Side chain by side chain: a nanobody against a Massilia PilZ domain protein

The target was a PilZ domain-containing protein from Massilia.

Target sequence: MTVEQRNSLRRVIKTKALLALDGRGTDSGRTTDVGMDGLGINFPDPVDAGRPGYVRFTVLMEGQPSVVTARVKTQYCIFSQGEFKVGLQFMDLDQSASVVISRYLR

Starting nanobody, numbered sequentially along the chain: EVQLQASGGGLVQAGGSLRLSCAASRSIAGLLLDGWYRQAPGKQRELVASITRSGSTNYPDSVKGRFAISRDNAENTVYLQMNSLKPEDTAVYYCNTLDGELRHFWGQGTQVTVSS

A model of the two together, with the target as the first chain:
């Protein structure tokens, strides 16, 4: 039985990320996965869901780093295995960020 | 590093208007996000207006339609126009900016008091 997928393609990415939610300080975390629609990050402390912000993270492809900075909104924040899993939706990707992420997903 | 100076607060009657200014020590053209925040006694600081480098604005429902944020890159200043003020708007107002490396810079607060 085949399950039809509706989400965009996601790839594992494990790199350091910064998250600056509007009205909050900047937190450091570690990415889990990325797609064209969003980014997963683990944090040691909880963050508010439904809040806009900026994320900054590095995409490493064959030893070549590219920094992505993007406008985001938190979709969820759940406690799991001693950390907080945070789902981010990209609200607006500029062309350079879009190219970097799409190449990483190939 | 950006130093921010907020000004324009004061005492105003309900229904009145105030315009807050946040002057920056250097160019704001390259900053990602500028914002106005407020904190009333015993409450957490809350965002009341934000504007991105591209000019996109965001407001919570409590102030939407009454408050307007703007940027003047030539003057390195961010403004908050506050109209139809209510006693609930009484708070210390702070400006904040976010640079491209996601570093925050805060100004000192300016008191806004709205009398009924």
């Amino acid at each position: 039985m085949t399950v039809e997928q509706r989400n965009s393609l996601r790839r594992v990415i494990k790199t350091k990320a910064l998250l600056a939610l509007d009205g909050r300080g900047t937190d450091s975390g570690r990415t889990t996965d990325v797609g064209m629609d969003g980014l997963g990050i683990n944090f040691p402390d909880p963050v508010d869901a439904g809040r806009p912000g900026y994320v900054r993270f590095t995409v490493l492809m064959e030893g070549q780093p590219s920094v992505v900075t993007a406008r985001v909104k938190t979709q969820y924040c759940i406690f799991s295995q001693g950390e907080f899993k945070v789902g981010l939706q990209f609200m607006d990707l500029d062309q350079s960020a879009s190219v970097v992420i799409s190449r990483y997903l190939r | 590093e950006v130093q921010l100076q907020a000004s324009g607060g004061g005492l105003v009657q309900a229904g009145g208007s105030l315009r807050l200014s946040c002057a920056a020590s250097r160019s704001i053209a390259g900053l990602l996000l500028d914002g106005w925040y407020r904190q009333a006694p015993g409450k957490q600081r809350e965002l009341v207006a934000s504007i991105t480098r591209s000019g996109s604005t965001n407001y919570p429902d409590s102030v939407k339609g009454r408050f307007a944020i703007s940027r003047d890159n030539a003057e390195n200043t961010v403004y908050l126009q506050m109209n139809s003020l209510k006693p609930e708007d009484t708070a210390v107002y702070y400006c904040n900016t976010l640079d491209g490396e996601l570093r925050h810079f805060w100004g000192q607060g300016t008191q806004v008091t709205v009398s009924s």

All structures and effects described here were computed, and none came from experiment.

The first round made Leu33Phe/Leu98Thr in the starting nanobody, the initial reference. Leu33, in CDR1, had rested against the target's Asp22 and Tyr54, and Leu98, in CDR3, against its Ala20 and Tyr54. The predicted effect on binding was strongly unfavorable. The variant could not be placed reliably on the target. Threonine may have covered the nonpolar surface poorly, or phenylalanine may have crowded it.

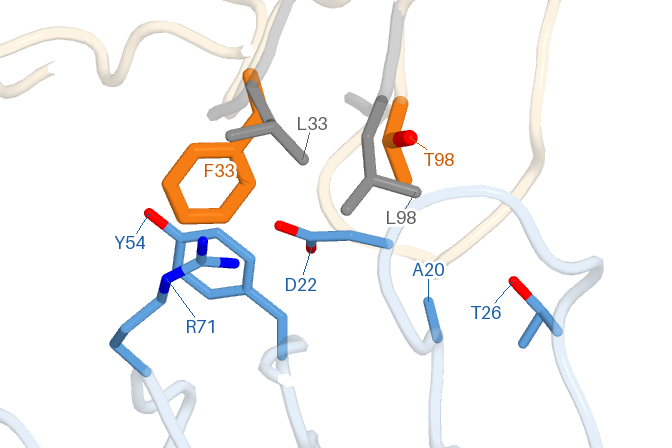
Leu33Phe/Leu98Thr overlaid on the reference pose near target Ala20, Asp22 and Tyr54, with old side chains gray, new ones orange and target residues blue. In every panel, a dashed line is a polar contact in that particular model; a bond that most other predictions lack is treated as absent in the text.

Round two tried Ser50Ala/His104Phe. Ser50, in CDR2, had only grazed the target's Asp22, while His104, in CDR3, lay against target Gly25 and hydrogen-bonded to Thr26 and the Arg24 backbone. Here predicted binding held about steady, and the reference was unchanged. Ala50 still grazed Asp22, and Phe104 leaned on Ala20 and Gly25. Nonpolar contact may have made up for the lost hydrogen bonds.

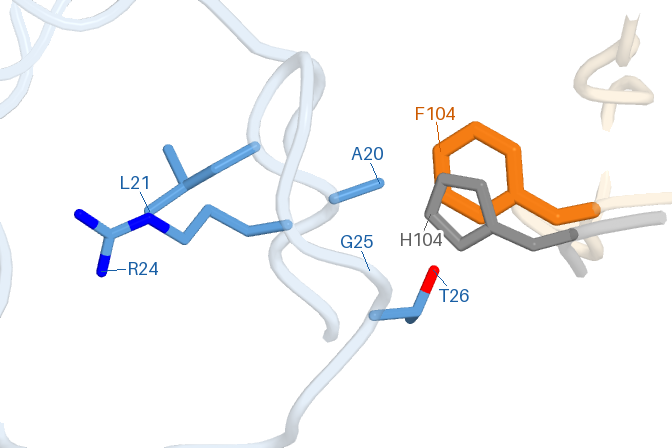
His104Phe beside target Ala20, Arg24, Gly25 and Thr26.

Next came Leu32Thr/Leu102Asn. Leu32, in CDR1, had touched the target's Tyr54. Leu102, in CDR3, had nestled among target Leu18, Ala20, Tyr54, Val55 and Arg56, its backbone hydrogen-bonded to Thr26. With this pair, the modelled association deteriorated sharply, and no dependable complex emerged. Putting polar groups against a largely nonpolar strand surface was probably costly, though the two substitutions could not be separated.

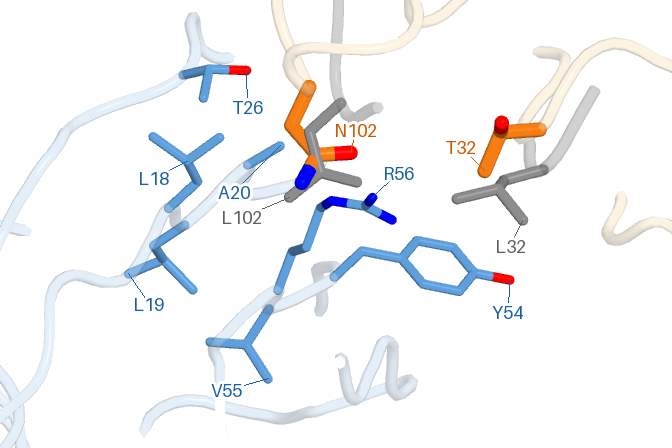
Leu32Thr/Leu102Asn overlaid on the reference pose near target Leu18, Ala20 and Tyr54.

Round four made His104Asn alone, replacing the ring that met the target's Arg24, Gly25 and Thr26. This nanobody was predicted to bind more strongly, and it became the reference. Asn104 kept both hydrogen bonds, to Thr26 and the Arg24 backbone, and gave up the contact with Gly25. A compact amide may have served the same loop partners with an easier fit.

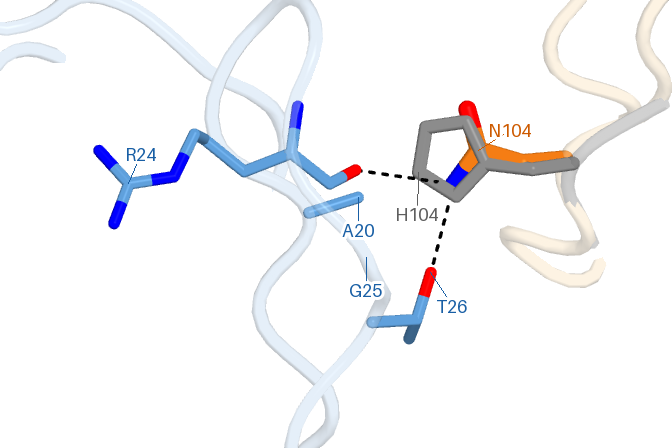
His104Asn beside target Arg24, Gly25 and Thr26.

Leu98Asn then changed the leucine lying against the target's Ala20 and Tyr54. The computed verdict on binding was heavily unfavorable, with no trustworthy placement of the nanobody. Asparagine is close to leucine in size, so polarity was the likely trouble: an amide sheds water at a cost that a methyl group and an aromatic face do little to repay.

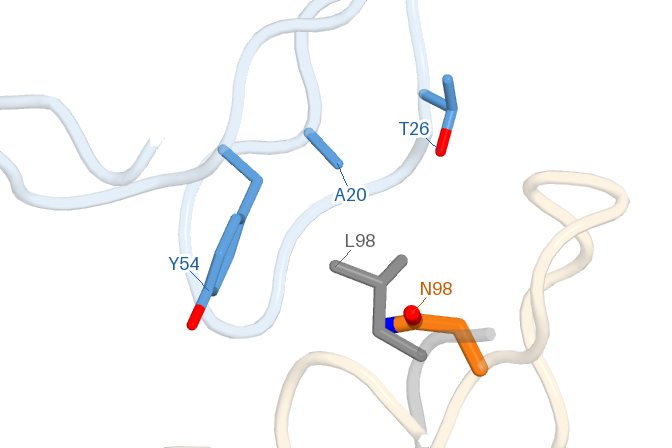
Leu98Asn overlaid on the reference pose near target Ala20, Thr26 and Tyr54.

Round six combined Leu33Ser/Asn104Ser. In the reference, Leu33 touched the target's Asp22, and Asn104 bonded to its Arg24 and Thr26. Here predicted binding dropped steeply. Ser33 merely brushed Tyr54, and Ser104 held no lasting contact. Both serines were probably too short to reach the old partners. New contacts from nanobody Ser50 to target Asp22 and from nanobody Thr52 to target Tyr54 did not compensate.

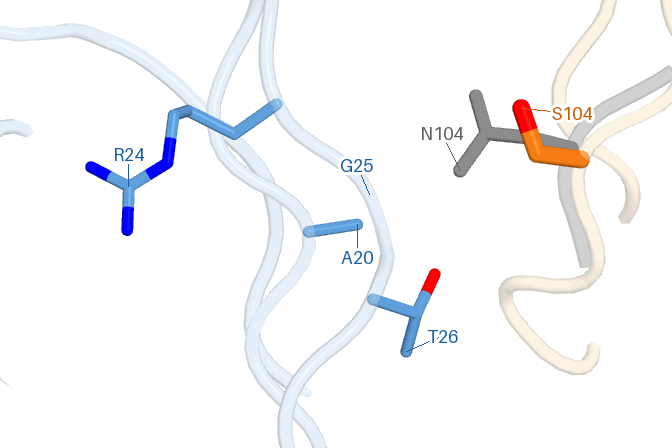
Asn104Ser near target Arg24, Gly25 and Thr26.

Leu102Trp followed, at the leucine surrounded by the target's Leu18, Ala20 and Tyr54 to Arg56. With it, the predicted association became much poorer, and the model found no convincing arrangement. Tryptophan is also hydrophobic, so the site seemed to demand a particular size and shape, which the broad, rigid indole probably exceeded.

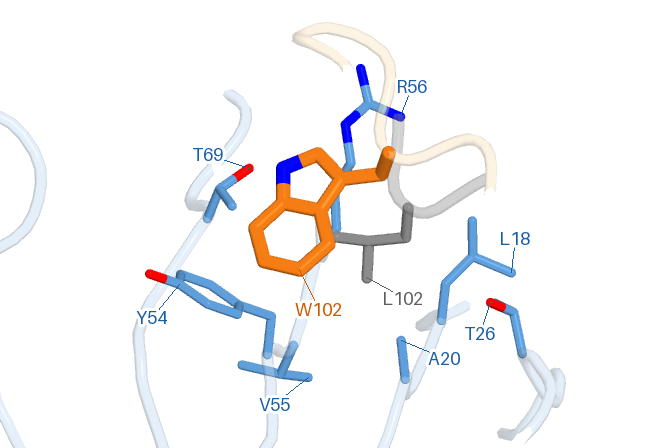
Leu102Trp overlaid on the reference pose among target Leu18, Ala20, Tyr54, Val55 and Arg56.

Round eight tested Leu33Arg/Ser54Lys. Leu33 had lain against the target's Asp22, and Ser54, in CDR2, had only skimmed its Asp92. The variant was expected to bind more tightly and took over as the reference. Arg33 stayed against Asp22, formed a salt bridge with it and hydrogen-bonded to the Ala20 backbone, although it came near the like-charged target Arg71. Lys54 formed a salt bridge with Asp92.

Elsewhere, nanobody Leu47 and Ser50 engaged Asp22 and nanobody Thr52 met Tyr54, while Asn104 lost its bond to Arg24. Giving two acidic loop residues positive partners plausibly drove the gain, but this round could not divide the credit.

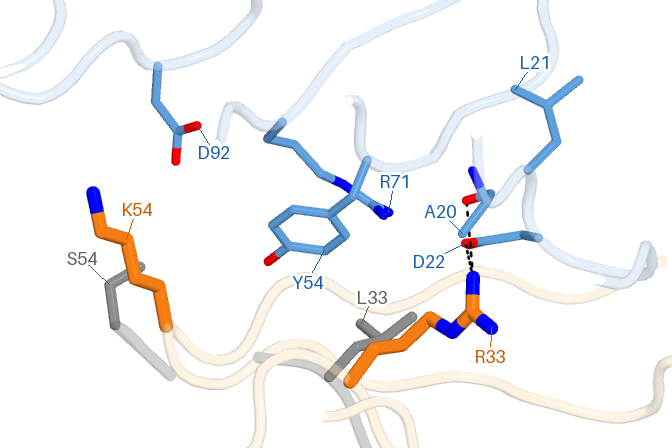
Leu33Arg/Ser54Lys with target Ala20, Asp22, Arg71 and Asp92.

Leu32Trp/Glu101Asp came next. Leu32 had touched the target's Tyr54 and bonded to it through its own backbone, while Glu101, in CDR3, had faint contact with target Leu18 and Arg56. The predicted effect on binding was very unfavorable. Yet Trp32 kept both Tyr54 interactions and added Thr69, and Asp101 gained a salt bridge with Arg56. These contacts did not explain the loss.

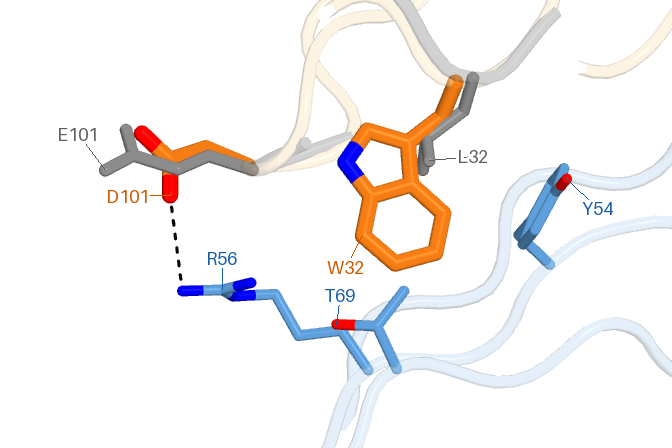
Leu32Trp/Glu101Asp with target Tyr54, Arg56 and Thr69.

Round ten made Asn58Ala/Asn104Gln. Asn58, in CDR2, had hydrogen-bonded to the target's Asp22 and touched its Pro52, and Asn104 had bonded to target Thr26. Here computed binding stayed roughly level, so the reference stood. Ala58 made no stable contact, and the nanobody's Ser50 and Thr52 lost their hold on Asp22 and Tyr54, while Arg33 no longer sat near Arg71. The longer Gln104 reached both Thr26 and the Arg24 backbone, perhaps offsetting the losses.

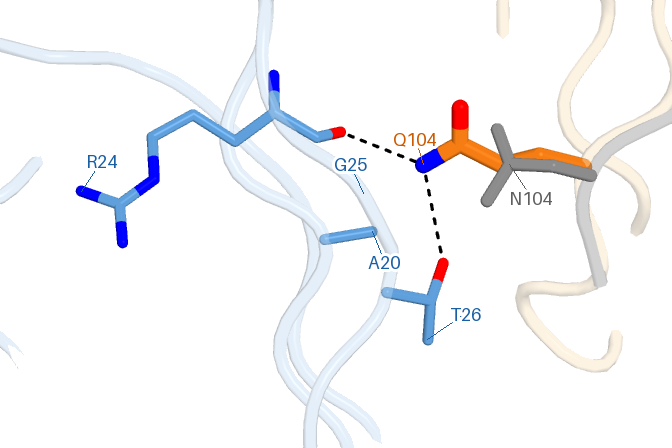
Asn104Gln beside target Arg24, Gly25 and Thr26.

Asn58Lys/Gly100Pro altered that same partner of target Asp22 and Pro52, along with a CDR3 glycine whose backbone bonded to target Arg56. With these, the modelled association worsened greatly. Pro100 kept the backbone bond, but Lys58 only brushed Pro52, and nanobody Arg33 and Leu47 no longer nestled against Asp22. Lysine may have disturbed the cluster around that aspartate, or proline may have strained the loop.

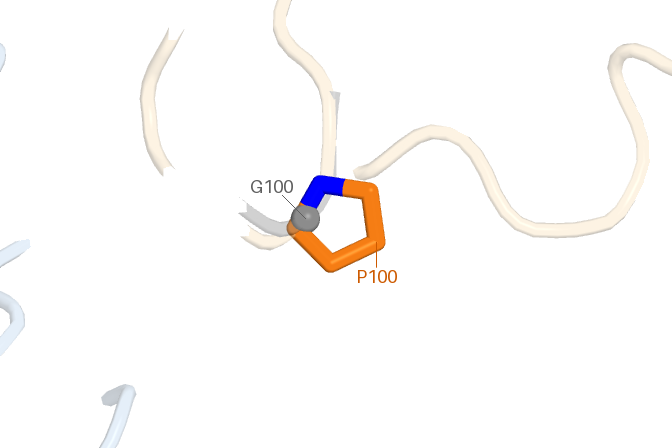
A close-up of Gly100Pro, with no target residue near enough to be drawn.

Round twelve tried Asn58Arg/Leu102Arg, replacing the amide bonded to the target's Asp22 and the leucine seated by its Leu18, Ala20 and Tyr54. This nanobody was predicted to bind far more weakly, and its position on the target was uncertain. A charge in the leucine's nonpolar seat, close to target Arg56, was a likely cause, though Arg58 may have contributed.

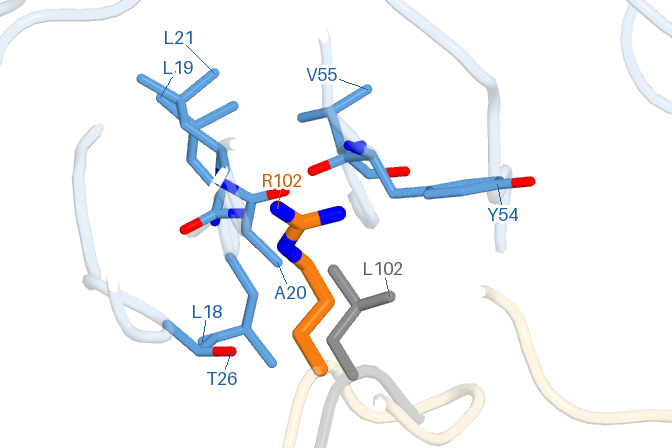
Leu102Arg overlaid on the reference pose near target Leu18, Ala20, Tyr54 and Val55.

Asn58Ile/Glu101Asp revisited the asparagine at target Asp22 and Pro52 and the glutamate that skimmed target Leu18 and Arg56. The computed call on binding was strongly unfavorable. Ile58 made only glancing contact with Asp22, Pro52 and Arg71, and nanobody Arg33 and Leu47 again loosened around Asp22. Isoleucine offers a carboxylate no hydrogen bond, but neither did the alanine tolerated earlier, so its branched bulk may have mattered. Asp101 was also suspect, having now bridged to Arg56 in two poor variants.

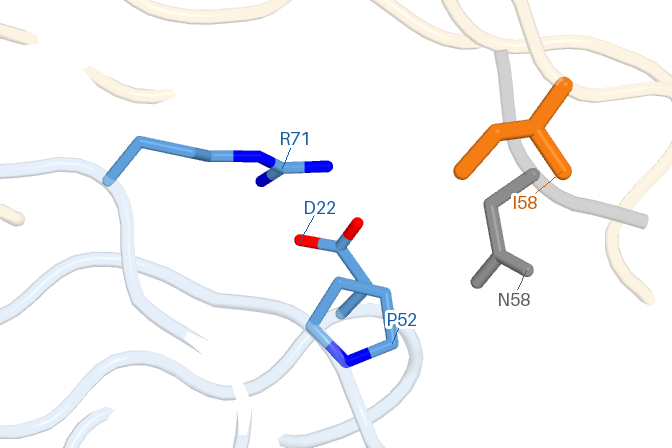
Asn58Ile near target Asp22, Pro52 and Arg71.

Round fourteen paired Gly100Glu/Leu102Gly. Gly100 had bonded through its backbone to the target's Arg56, and Leu102 had covered the neighboring strand surface. Here predicted binding fell a long way, leaving no credible complex. Glycine would have left the leucine's seat empty, and glutamate may have restricted the CDR3 backbone as well.

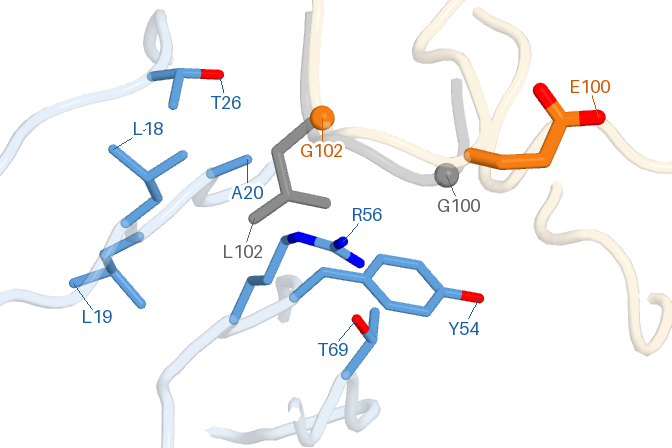
Gly100Glu/Leu102Gly overlaid on the reference pose near target Leu18, Ala20, Tyr54 and Arg56.

Asn58Ala/Asn104His then replaced the amides bonded to the target's Asp22 and Thr26. With this combination, the predicted association weakened. Ala58 again lacked a lasting contact, while His104 touched Gly25 and bonded to Thr26. Nanobody Lys54 drew closer against Asp92, but framework Tyr37 lost its bond to the target's Gly23 backbone, and Ser50 and Thr52 let go of Asp22 and Tyr54. This variant differed from round ten's only at position 104, again suggesting that an amide suited the loop better than histidine.

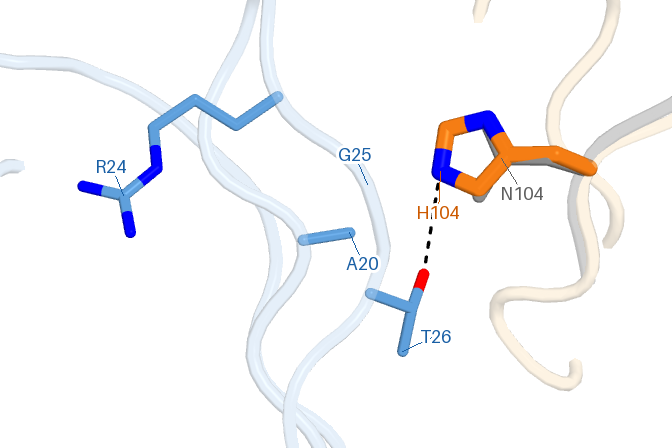
Asn104His beside target Arg24, Gly25 and Thr26.

Round sixteen made Arg33His, at the arginine that bridged to the target's Asp22 and bonded to its Ala20 backbone. The variant was expected to bind much less well. His33 hydrogen-bonded to Asp22 and touched Tyr54, but the salt bridge and the Ala20 bond vanished, as did supporting contacts from nanobody Leu47, Ser50 and Thr52. Shorter and mostly uncharged, histidine apparently could not stand in for arginine.

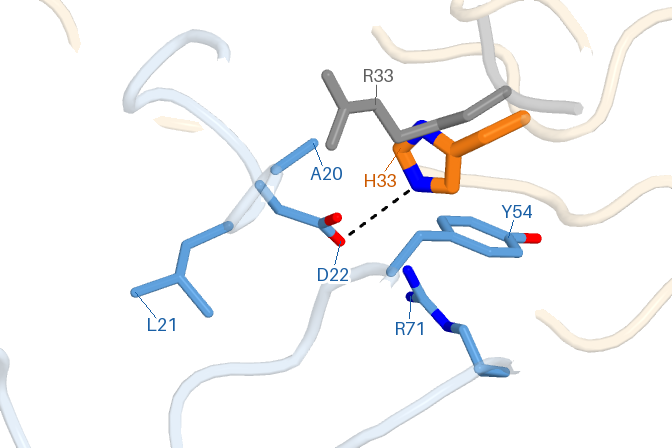
Arg33His with target Ala20, Asp22, Tyr54 and Arg71.

Leu98Tyr returned to the leucine against the target's Ala20 and Tyr54. Its predicted effect on binding was severely unfavorable, and no reliable binding mode was found. The long phenol was probably too big for the space. Together with the asparagine result, this suggested that the site needed both nonpolar character and moderate size.

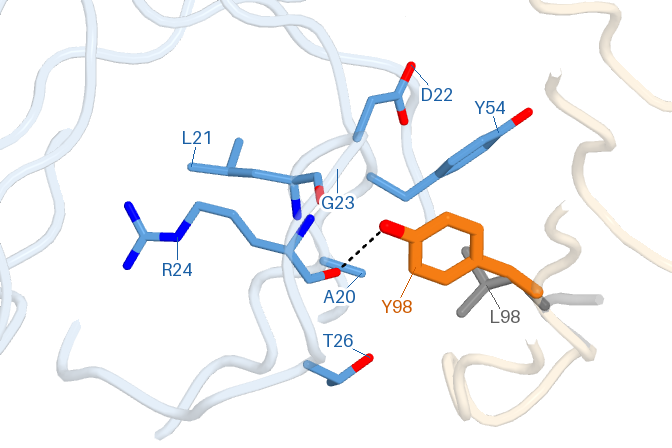
Leu98Tyr overlaid on the reference pose near target Ala20, Asp22, Gly23 and Tyr54.

Round eighteen introduced Asp34Leu/Ser56Glu, in CDR1 and CDR2 respectively. Neither old residue had made persistent contact with the target. Here predicted binding rose, and the variant became the reference. Glu56 formed a salt bridge with target Arg71, which lost a contact with nanobody Thr52, while Leu34 stayed out of contact. The new charge pair was the visible explanation, but removing Asp34 could have helped indirectly, and neither substitution was tested alone.

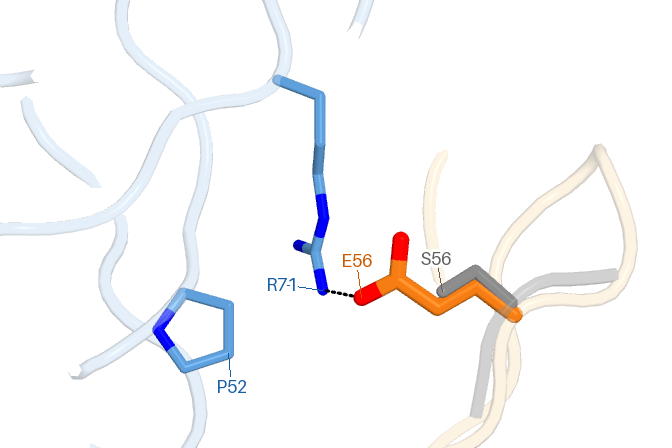
Ser56Glu near target Pro52 and Arg71.

Arg33Leu restored the starting residue in place of the arginine that held the target's Asp22 and Ala20 backbone, near Arg71. With it, the modelled association declined, and the reference was kept. Leu33 still touched Asp22 but offered no salt bridge or hydrogen bond, and nanobody Asn58 lost its own bond to Asp22. Arginine's polar interactions thus seemed worth the nearby like charge.

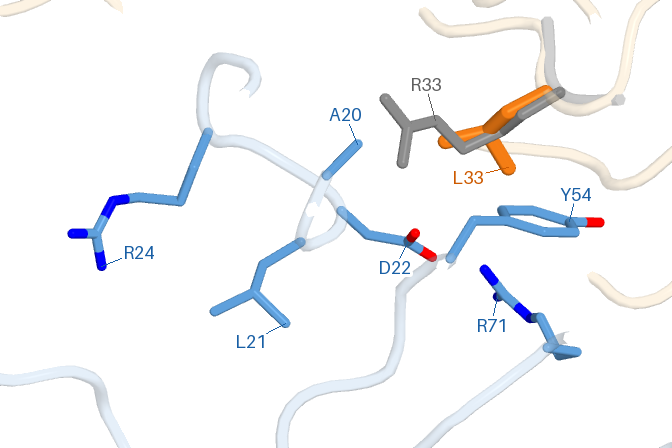
Arg33Leu with target Ala20, Asp22, Tyr54 and Arg71.

The best design overall came from round eighteen and carried Leu33Arg/Asp34Leu/Ser54Lys/Ser56Glu/His104Asn. It was predicted to bind far better than the starting nanobody, with a confidently modelled interface.

Final sequence: EVQLQASGGGLVQAGGSLRLSCAASRSIAGLLRLGWYRQAPGKQRELVASITRKGETNYPDSVKGRFAISRDNAENTVYLQMNSLKPEDTAVYYCNTLDGELRNFWGQGTQVTVSS

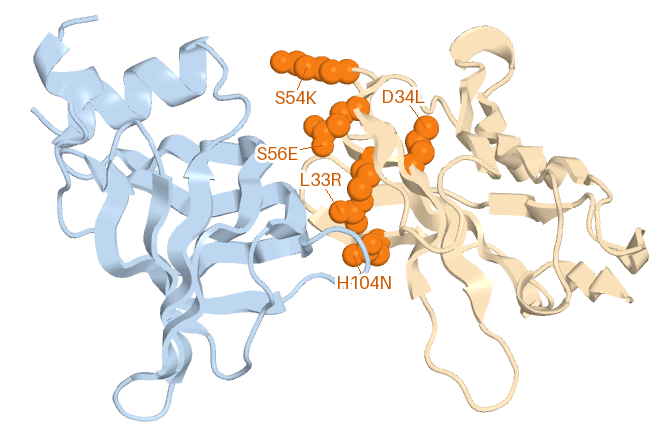
The whole final complex, with the target pale blue, the nanobody pale orange and side chains that differ from the start as orange spheres.

The predictions favored a snug nonpolar center on the target's strands around Leu18, Ala20 and Tyr54, supplied by nanobody Leu98 and Leu102, with Leu32 alongside. Every variant that changed one of these leucines fared much worse, although position 32 was never changed alone.

Around that center, they favored complementary charges: nanobody Arg33 for target Asp22, the best-supported pairing, then Lys54 for Asp92 and Glu56 for Arg71. The target's loop from Asp22 to Thr26 was held by hydrogen bonds from nanobody Tyr37, Ser50, Asn58 and an amide at 104, while the Gly100 backbone met target Arg56.

The predictions argued against polar residues or large aromatics at nanobody positions 98 and 102, and against giving up arginine at 33. Bulkier residues at 58, changes at Gly100 and aspartate at 101 also warranted caution, though each appeared only in pairs. An extra salt bridge did not by itself promise better predicted binding.